The starting design is a 70-residue helical minibinder against 6-phosphofructokinase.

Target sequence: MPNKIKKIGVFTSGGDSPGMNAAIRSVVRSCAYYNIECIGIYRGYEGLMEGDFESMDARSVKGIINKGGTILKSARSTEFRTKEGRQKAYDQLNKAGIDALVAIGGDGTFTGALVFNEEFGFPVMVFQELSIMILLERLIH

Starting binder: SREERNRQLVKSIAGLYARADPEQQQNILKELPDKEEIRQMLRVALKVARKKGSASAKNLEMLLEALDAQ

The two are predicted to dock like this:
Amino acid sequence: MPNKIKKIGVFTSGGDSPGMNAAIRSVVRSCAYYNIECIGIYRGYEGLMEGDFESMDARSVKGIINKGGTILKSARSTEFRTKEGRQKAYDQLNKAGIDALVAIGGDGTFTGALVFNEEFGFPVMVFQELSIMILLERLIH
Amino acid sequence: SREERNRQLVKSIAGLYARADPEQQQNILKELPDKEEIRQMLRVALKVARKKGSASAKNLEMLLEALDAQ
């Protein structure tokens, strides 16, 4: 299996909070700058399990800072709390060839990321961990 | 908690490292801040991951070995 980081998924999870669209824009633009494909995942962990994905580039995030809420939406997922739901999410990621995730959200989002990484060893970077984003940018250099 | 966040941080870095090609891996190692602190966080995270039977244990081992070889 080729080992190279080429495709990253991004989602917002948890309650609507200020700055989510700015965070999405930052991730998408960083990916575009470093020629890494960025996949927007709609409705947080729910859309992840469903494969509700859209390829994103700088045009996708133009002018979104002033929009309320999050352009990727957010939804709570009771199914993701089950191992079966998390397996669905992992299968969707592998099917789409997504190498890592960026999760934008608060404590509930962090908890989901922790469990998911623990079960699958799959990197889920929570936006509050900005140093990981810097390392990601360096991967293409 | 701070400890949980530290463990998640190094698990994520290790996951990236394990999926990276050799050039990307070298960039990760080169750009890690506070390598001694990261190494200690990895040791703590690895002990926890082994105890739980976590899938992240192999990733953590790989990154820790790479840092120890520098």
């Amino acid at each position: 299996m080729p080992n190279k980081i080429k495709k990253i998924g991004v989602f917002t999870s948890g309650g609507d909070s200020p700055g989510m669209n700015a965070a999405i824009r930052s991730v998408v633009r960083s990916c575009a700058y470093y020629n890494i494909e960025c996949i927007g995942i709609y409705r947080g962990y729910e859309g992840l399990m469903e494969g509700d994905f859209e390829s994103m580039d700088a045009r996708s995030v133009k002018g979104i800072i002033n929009k309320g809420g999050t352009i990727l939406k957010s939804a709570r997922s009771t199914e993701f709390r089950t191992k079966e739901g998390r397996q669905k999410a992992y299968d969707q990621l592998n099917k789409a060839g997504i190498d890592a995730l960026v999760a934008i959200g608060g404590d509930g989002t962090f908890t989901g990321a922790l469990v998911f990484n623990e079960e699958f060893g799959f990197p889920v970077m929570v936006f509050q961990e900005l140093s990981i984003m810097i390392l990601l940018e360096r991967l293409i250099h | 908690s701070r400890e949980e966040r530290n463990r998640q941080l190094v698990k994520s870095i290790a996951g990236l490292y394990a999926r990276a090609d050799p050039e990307q891996q070298q960039n990760i190692l080169k750009e890690l801040p506070d390598k001694e602190e990261i190494r200690q966080m990895l040791r703590v995270a690895l002990k926890v991951a082994r105890k739980k039977g976590s899938a992240s244990a192999k990733n953590l081992e790989m990154l820790l070995e790479a840092l120890d070889a520098q």

The binder's first helix lies across the target's Phe110 and Leu114 and along the stretch from Pro123 to Met125. The following loop and second helix meet both ends of the target chain, while the binder's Lys52, Ser54 and Ala55 gather around target Glu118. All structures here are computed rather than measured, so read every effect on binding as a prediction. Each candidate edits the reference, the best binder so far.

## Candidate 1: positions 19 and 27

Lysine goes in place of both Arg19 and Asn27. Arg19 rests on target Phe122 and Pro123 and hydrogen-bonds to the target backbone at Lys4 and Gly121; Asn27 does so at His141. Introduced into the reference, the pair produces a large predicted loss in binding. No reliable pose emerges to show which edit is responsible.

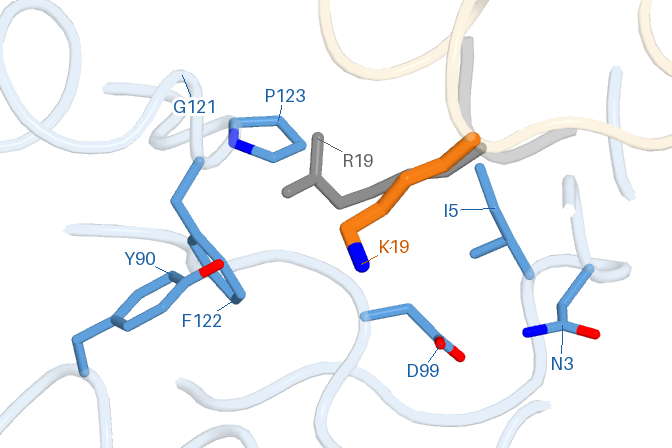
Lysine (orange) in place of Arg19 (gray), with target residues including Gly121, Phe122 and Pro123 in blue. In every panel, a dashed line is a polar contact in that particular model; the discussion ignores those that don't recur across predictions.

## Candidate 2: positions 13 and 19

Valine goes in place of Ile13, which touches target Leu135, and histidine in place of Arg19. Versus the reference, this candidate is predicted to bind worse. Its placement is uncertain, though both new side chains are shorter and may not reach their partners.

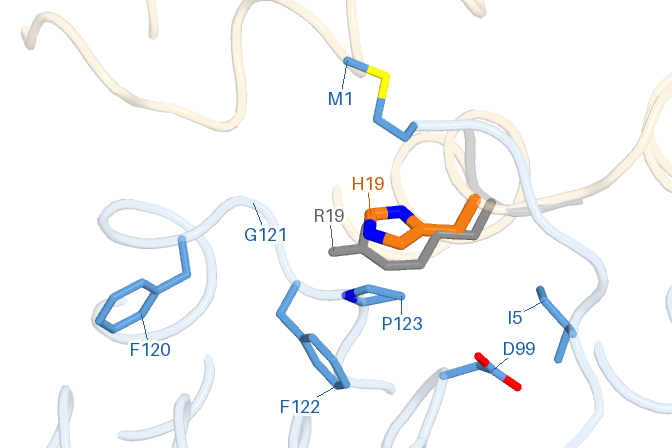
Histidine in place of Arg19, near target Gly121, Phe122 and Pro123.

## Candidate 3: positions 23 and 32

Leucine goes in place of Glu23, which has no lasting target contact, and glycine in place of Leu32, a loop residue against target Leu135. Carrying both, the binder is expected to attach less firmly. The pose is unresolved, but glycine may loosen the loop.

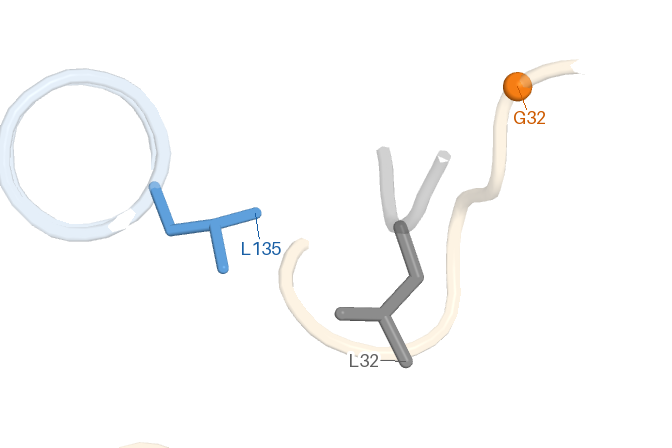
Glycine in place of Leu32, overlaid on the reference pose beside target Leu135.

## Candidate 4: positions 8 and 19

Asparagine in place of Gln8 accompanies lysine in place of Arg19. Gln8 lies against target Phe110 and Leu114 and hydrogen-bonds to the backbone of target Val124. This variant should, by prediction, bind less tightly than the reference. Asparagine may be too short for that bond, but no dependable pose tests the idea.

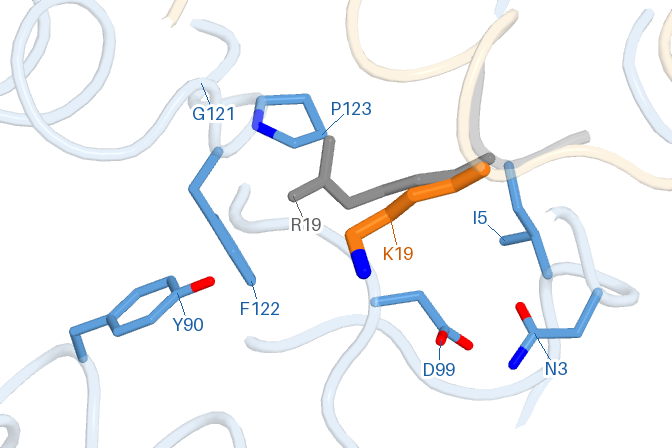
Lysine in place of Arg19, near target Asp99, Phe122 and Pro123.

## Candidate 5: positions 21 and 32

Glycine goes in place of Asp21, a loop residue touching target Asn3 and Lys4, and lysine in place of Leu32, beside target Leu135. With these edits, computed binding comes out far weaker than for the reference. The binder cannot be placed confidently; extra flexibility and a charge at a nonpolar site are both plausible costs.

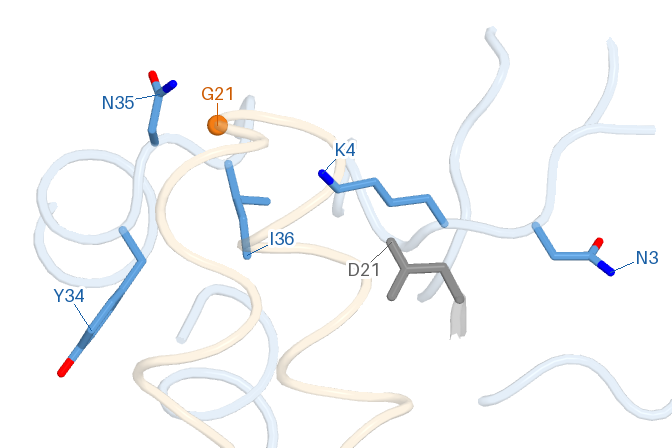
Glycine in place of Asp21, overlaid on the reference pose near target Asn3 and Lys4.

## Candidate 6: positions 25 and 31

The second helix takes arginine in place of Gln25, which has no steady partner, and asparagine in place of Glu31, which forms a salt bridge with target Arg138. According to the prediction, the pair makes the binder better at holding the target, and it becomes the reference.

Arg25 reaches target Pro2, while Asn31 still leans on Arg138 without the charge pairing. A backbone bond to target Asn3 passes from the binder's Asp21 to Arg19, and Leu32 leaves target Leu135. The salt bridge appears dispensable, although neither edit can claim the gain alone.

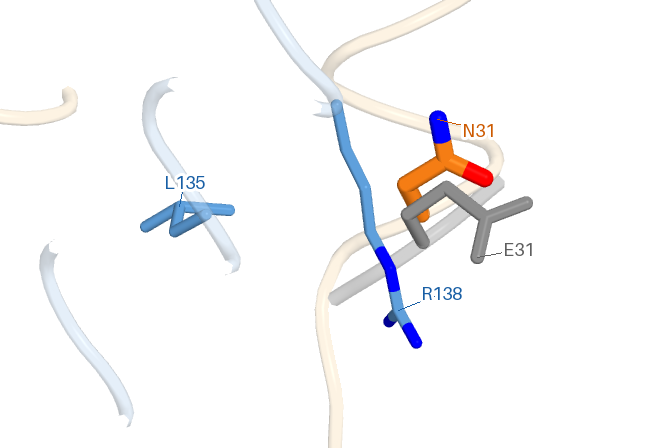
Asparagine in place of Glu31, with target Leu135 and Arg138.

## Candidate 7: position 55

Tyrosine goes in place of Ala55, a loop residue that touches target Phe120 and bonds backbone to backbone with target Glu118. Introduced into the reference, it produces a predicted loss in binding. Tyr55 touches target Glu119 and Phe120, but the hydrogen bond is gone. The ring probably keeps the loop from sitting close.

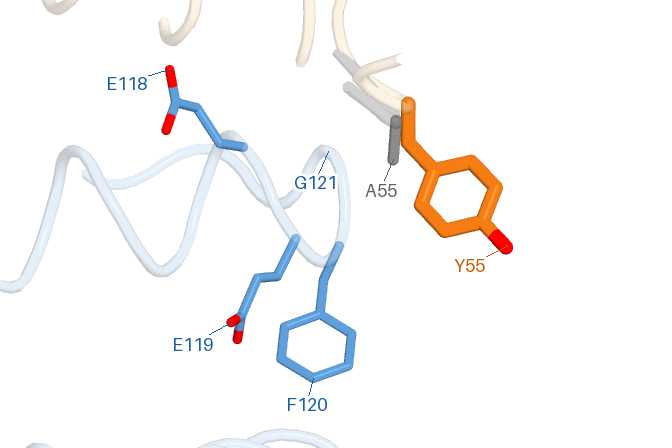
Tyrosine in place of Ala55, beside target Glu118, Glu119 and Phe120.

## Candidate 8: positions 16 and 19

Glutamate goes in place of both Leu16, which covers target Ile5, Pro123 and Met125, and Arg19, which shares Pro123. Versus the reference, modelled binding is far worse. No trustworthy pose results, but burying negative charges on this nonpolar patch would likely be costly, since they must shed water.

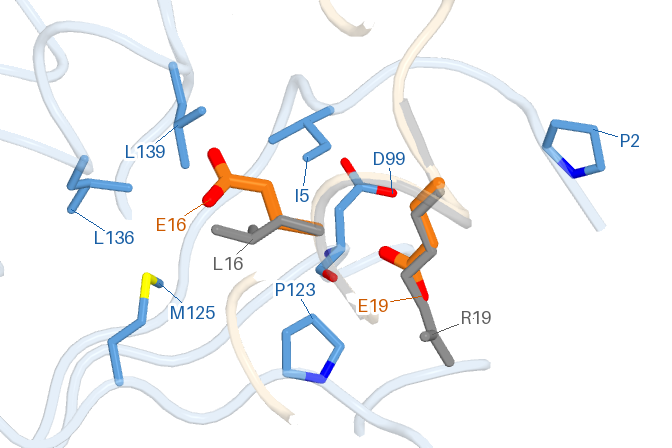
Glutamate in place of Leu16 and Arg19, overlaid on the reference pose near target Ile5, Pro123 and Met125.

## Candidate 9: position 51

Arginine goes in place of Lys51, a third-helix residue without a regular target partner. Carrying it, the binder is expected to attach about as firmly, and the reference stays. Arg51 also makes no lasting contact, which probably explains the tie, although Leu16 slips off target Ile5.

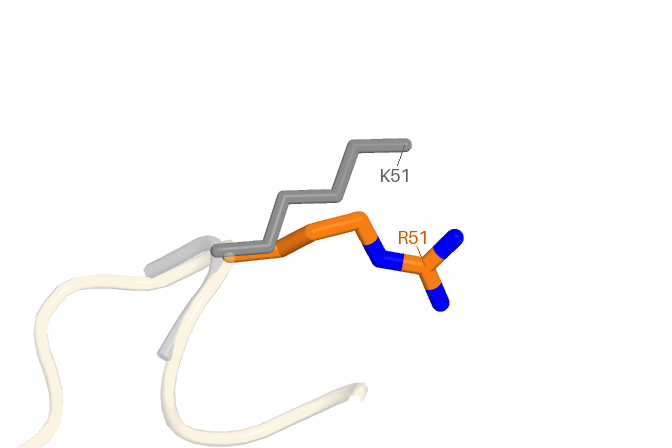
Arginine in place of Lys51, with no target residue near enough to draw.

## Candidate 10: position 19

Lysine in place of Arg19 now comes alone. In this reference, Arg19 bonds to the target backbone at Asn3, Lys4 and Gly121. The variant is predicted to bind less tightly than the reference.

Lys19 still rests on target Phe122 and Pro123 and adds Ile5 and Asp99, but loses the Lys4 and Gly121 bonds. Charge alone seems insufficient: arginine's longer reach and branched hydrogen-bonding tip probably fit better.

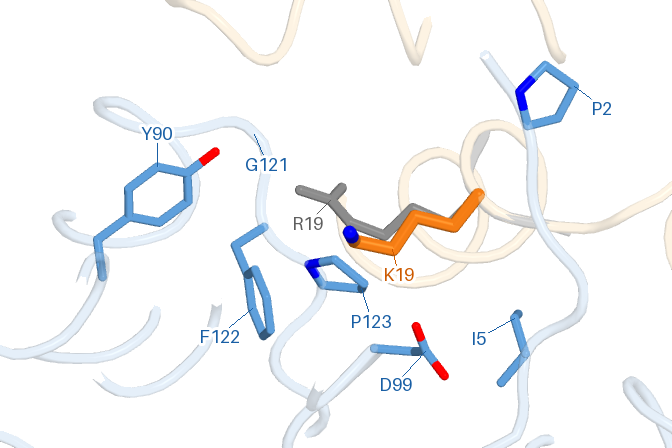
Lysine in place of Arg19, among target Ile5, Asp99, Gly121 and Pro123.

## Candidate 11: positions 19 and 20

Lysine in place of Arg19 is joined by tyrosine in place of Ala20, which only grazes target Pro2, Asn3 and Ile5. With both, predicted binding comes out far weaker than for the reference. The pose is doubtful, but the drop exceeds that for lysine alone, suggesting that tyrosine crowds this loop.

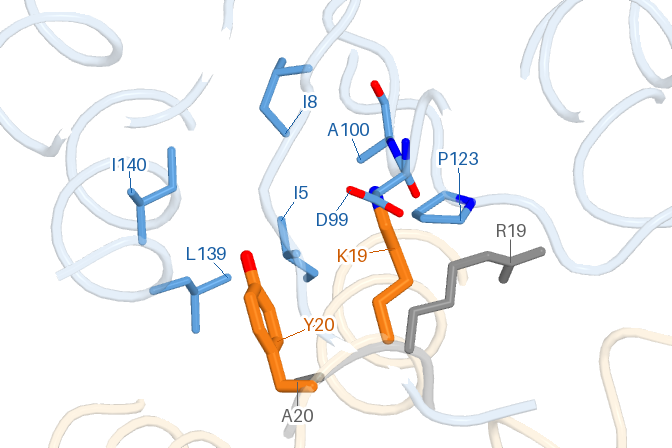
Lysine in place of Arg19 and tyrosine in place of Ala20, overlaid on the reference pose near target Ile5, Asp99 and Pro123.

## Candidate 12: positions 11 and 37

Tyrosine goes in place of Lys11, which lies on target Leu114 and Asn117, and lysine in place of Glu37, which has no steady target contact. According to the prediction, these make the binder far better at holding the target, and both are carried forward.

Tyr11 keeps the old partners, rests on target Glu118 and hydrogen-bonds to it. The binder's Arg7 gains a salt bridge to that glutamate, while Ser54 loses its bond there. Lys37 finds no partner, so tyrosine is the likelier cause, though it is not tested alone.

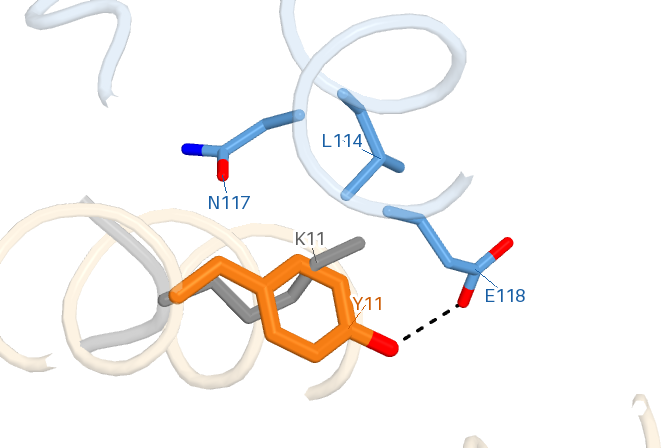
Tyrosine in place of Lys11, with target Leu114, Asn117 and Glu118.

## Candidate 13: positions 11 and 21

Arginine goes in place of Tyr11, on target Leu114, Asn117 and Glu118, and glutamate in place of Asp21, on target Asn3 and Lys4. Introduced into the reference, they produce a large loss in computed binding.

Arg11 forms a salt bridge with Glu118, but the ring's packing and the bridge from Arg7 disappear. Glu21 keeps its neighbours, while Arg19 loses its bonds to target Lys4 and Gly121. Either disturbance could account for the drop.

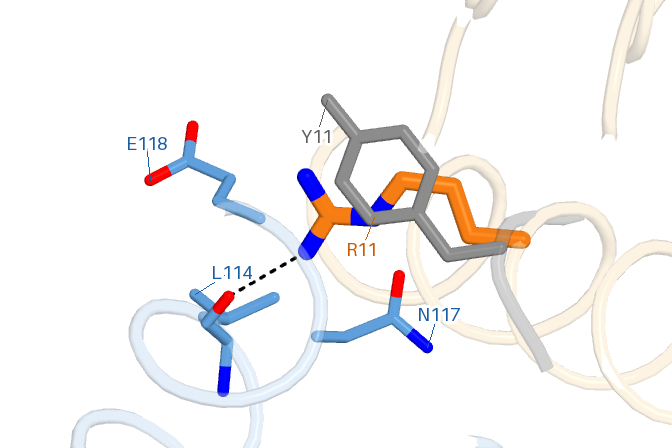
Arginine in place of Tyr11, with target Leu114, Asn117 and Glu118.

## Candidate 14: position 12

Glycine goes in place of Ser12, which hydrogen-bonds to the target's Asn117 and Val124 backbone. Versus the reference, it is predicted to bind better, and the edit is kept.

Gly12 merely brushes the target, but Gln8 now bonds to target Asn117, and the binder's Ile13 and Leu32 reach target Leu139. Arg19 gives up its bond to target Gly121, so that bond seems optional. Although glycine usually destabilizes helices, removing the side chain may let this one settle better.

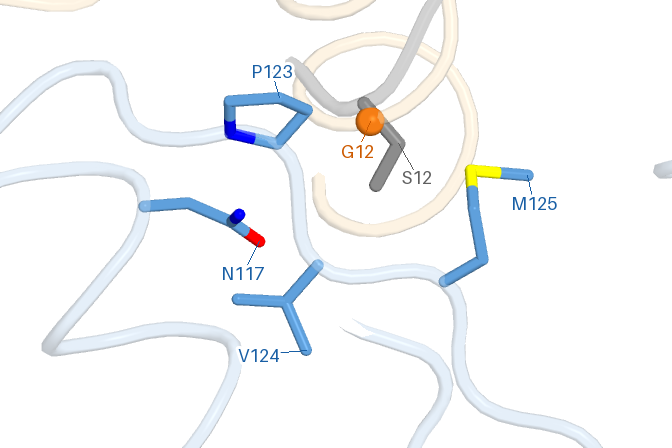
Glycine in place of Ser12, facing target Asn117, Pro123, Val124 and Met125.

## Candidate 15: positions 5 and 52

Alanine goes in place of Arg5, which forms a salt bridge with target Asp107 and contacts Phe110 and Gln128. Arginine goes in place of Lys52, which pairs with target Glu118. Carrying both, the binder is expected to attach less firmly. Arg52 preserves its bridge while Ala5 loses those contacts, making position 5 the likelier cause.

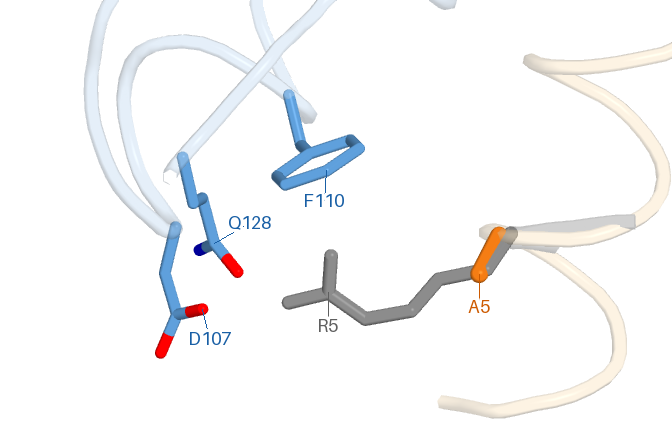
Alanine in place of Arg5, with target Asp107, Phe110 and Gln128.

## Candidate 16: positions 12 and 20

Tryptophan goes in place of Gly12 and glutamate in place of Ala20; both old residues only skim the target. This variant should, as modelled, bind far less tightly than the reference.

Trp12 presses on target Pro123 through Met125 and Leu136, and Glu20 bonds to the backbone of target Ile5. However, Gln8 loses target Ala113, Leu114 and Asn117. Tryptophan may wedge the helix away, though glutamate could contribute.

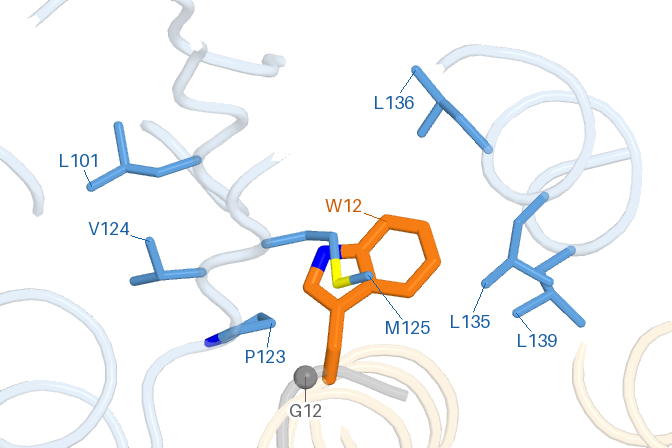
Tryptophan in place of Gly12, near target Pro123, Val124, Met125 and Leu136.

## What the predictions favor

Candidate 14 is the best design, predicted to bind far better than the start. It carries Tyr11, Gly12, Arg25, Asn31 and Lys37.

Final binder: SREERNRQLVYGIAGLYARADPEQRQNILKNLPDKEKIRQMLRVALKVARKKGSASAKNLEMLLEALDAQ

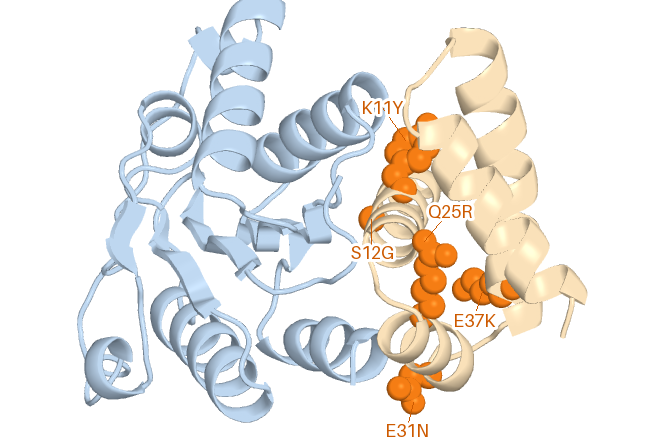
The final complex, with the target pale blue, the binder pale orange and side chains changed from the start as orange spheres.

The predictions favor an interface carried by the binder's first helix. Long polar side chains suit its beginning: Arg5 and Arg7 pair with target Asp107 and Glu118, and Gln8 bonds to target Asn117 and Val124. Position 11 appears to want a hydrogen-bonding aromatic ring, position 12 minimal bulk, position 16 a nonpolar side chain and position 19 arginine. Around this core, the binder's nonpolar Ile13, Ile28 and Leu32 cover target Leu139, while Asp21 and a small Ala55 make backbone hydrogen bonds.

The predictions disfavor lysine at binder position 19 and tyrosine at 55. Less certainly, since the edits come in pairs, they disfavor bulk at 12 or 20, charge at 16 or 32, glycine at 21 or 32, and shortening Arg5 or Gln8. A close fit between the two backbones appears to matter more here than added side-chain contact.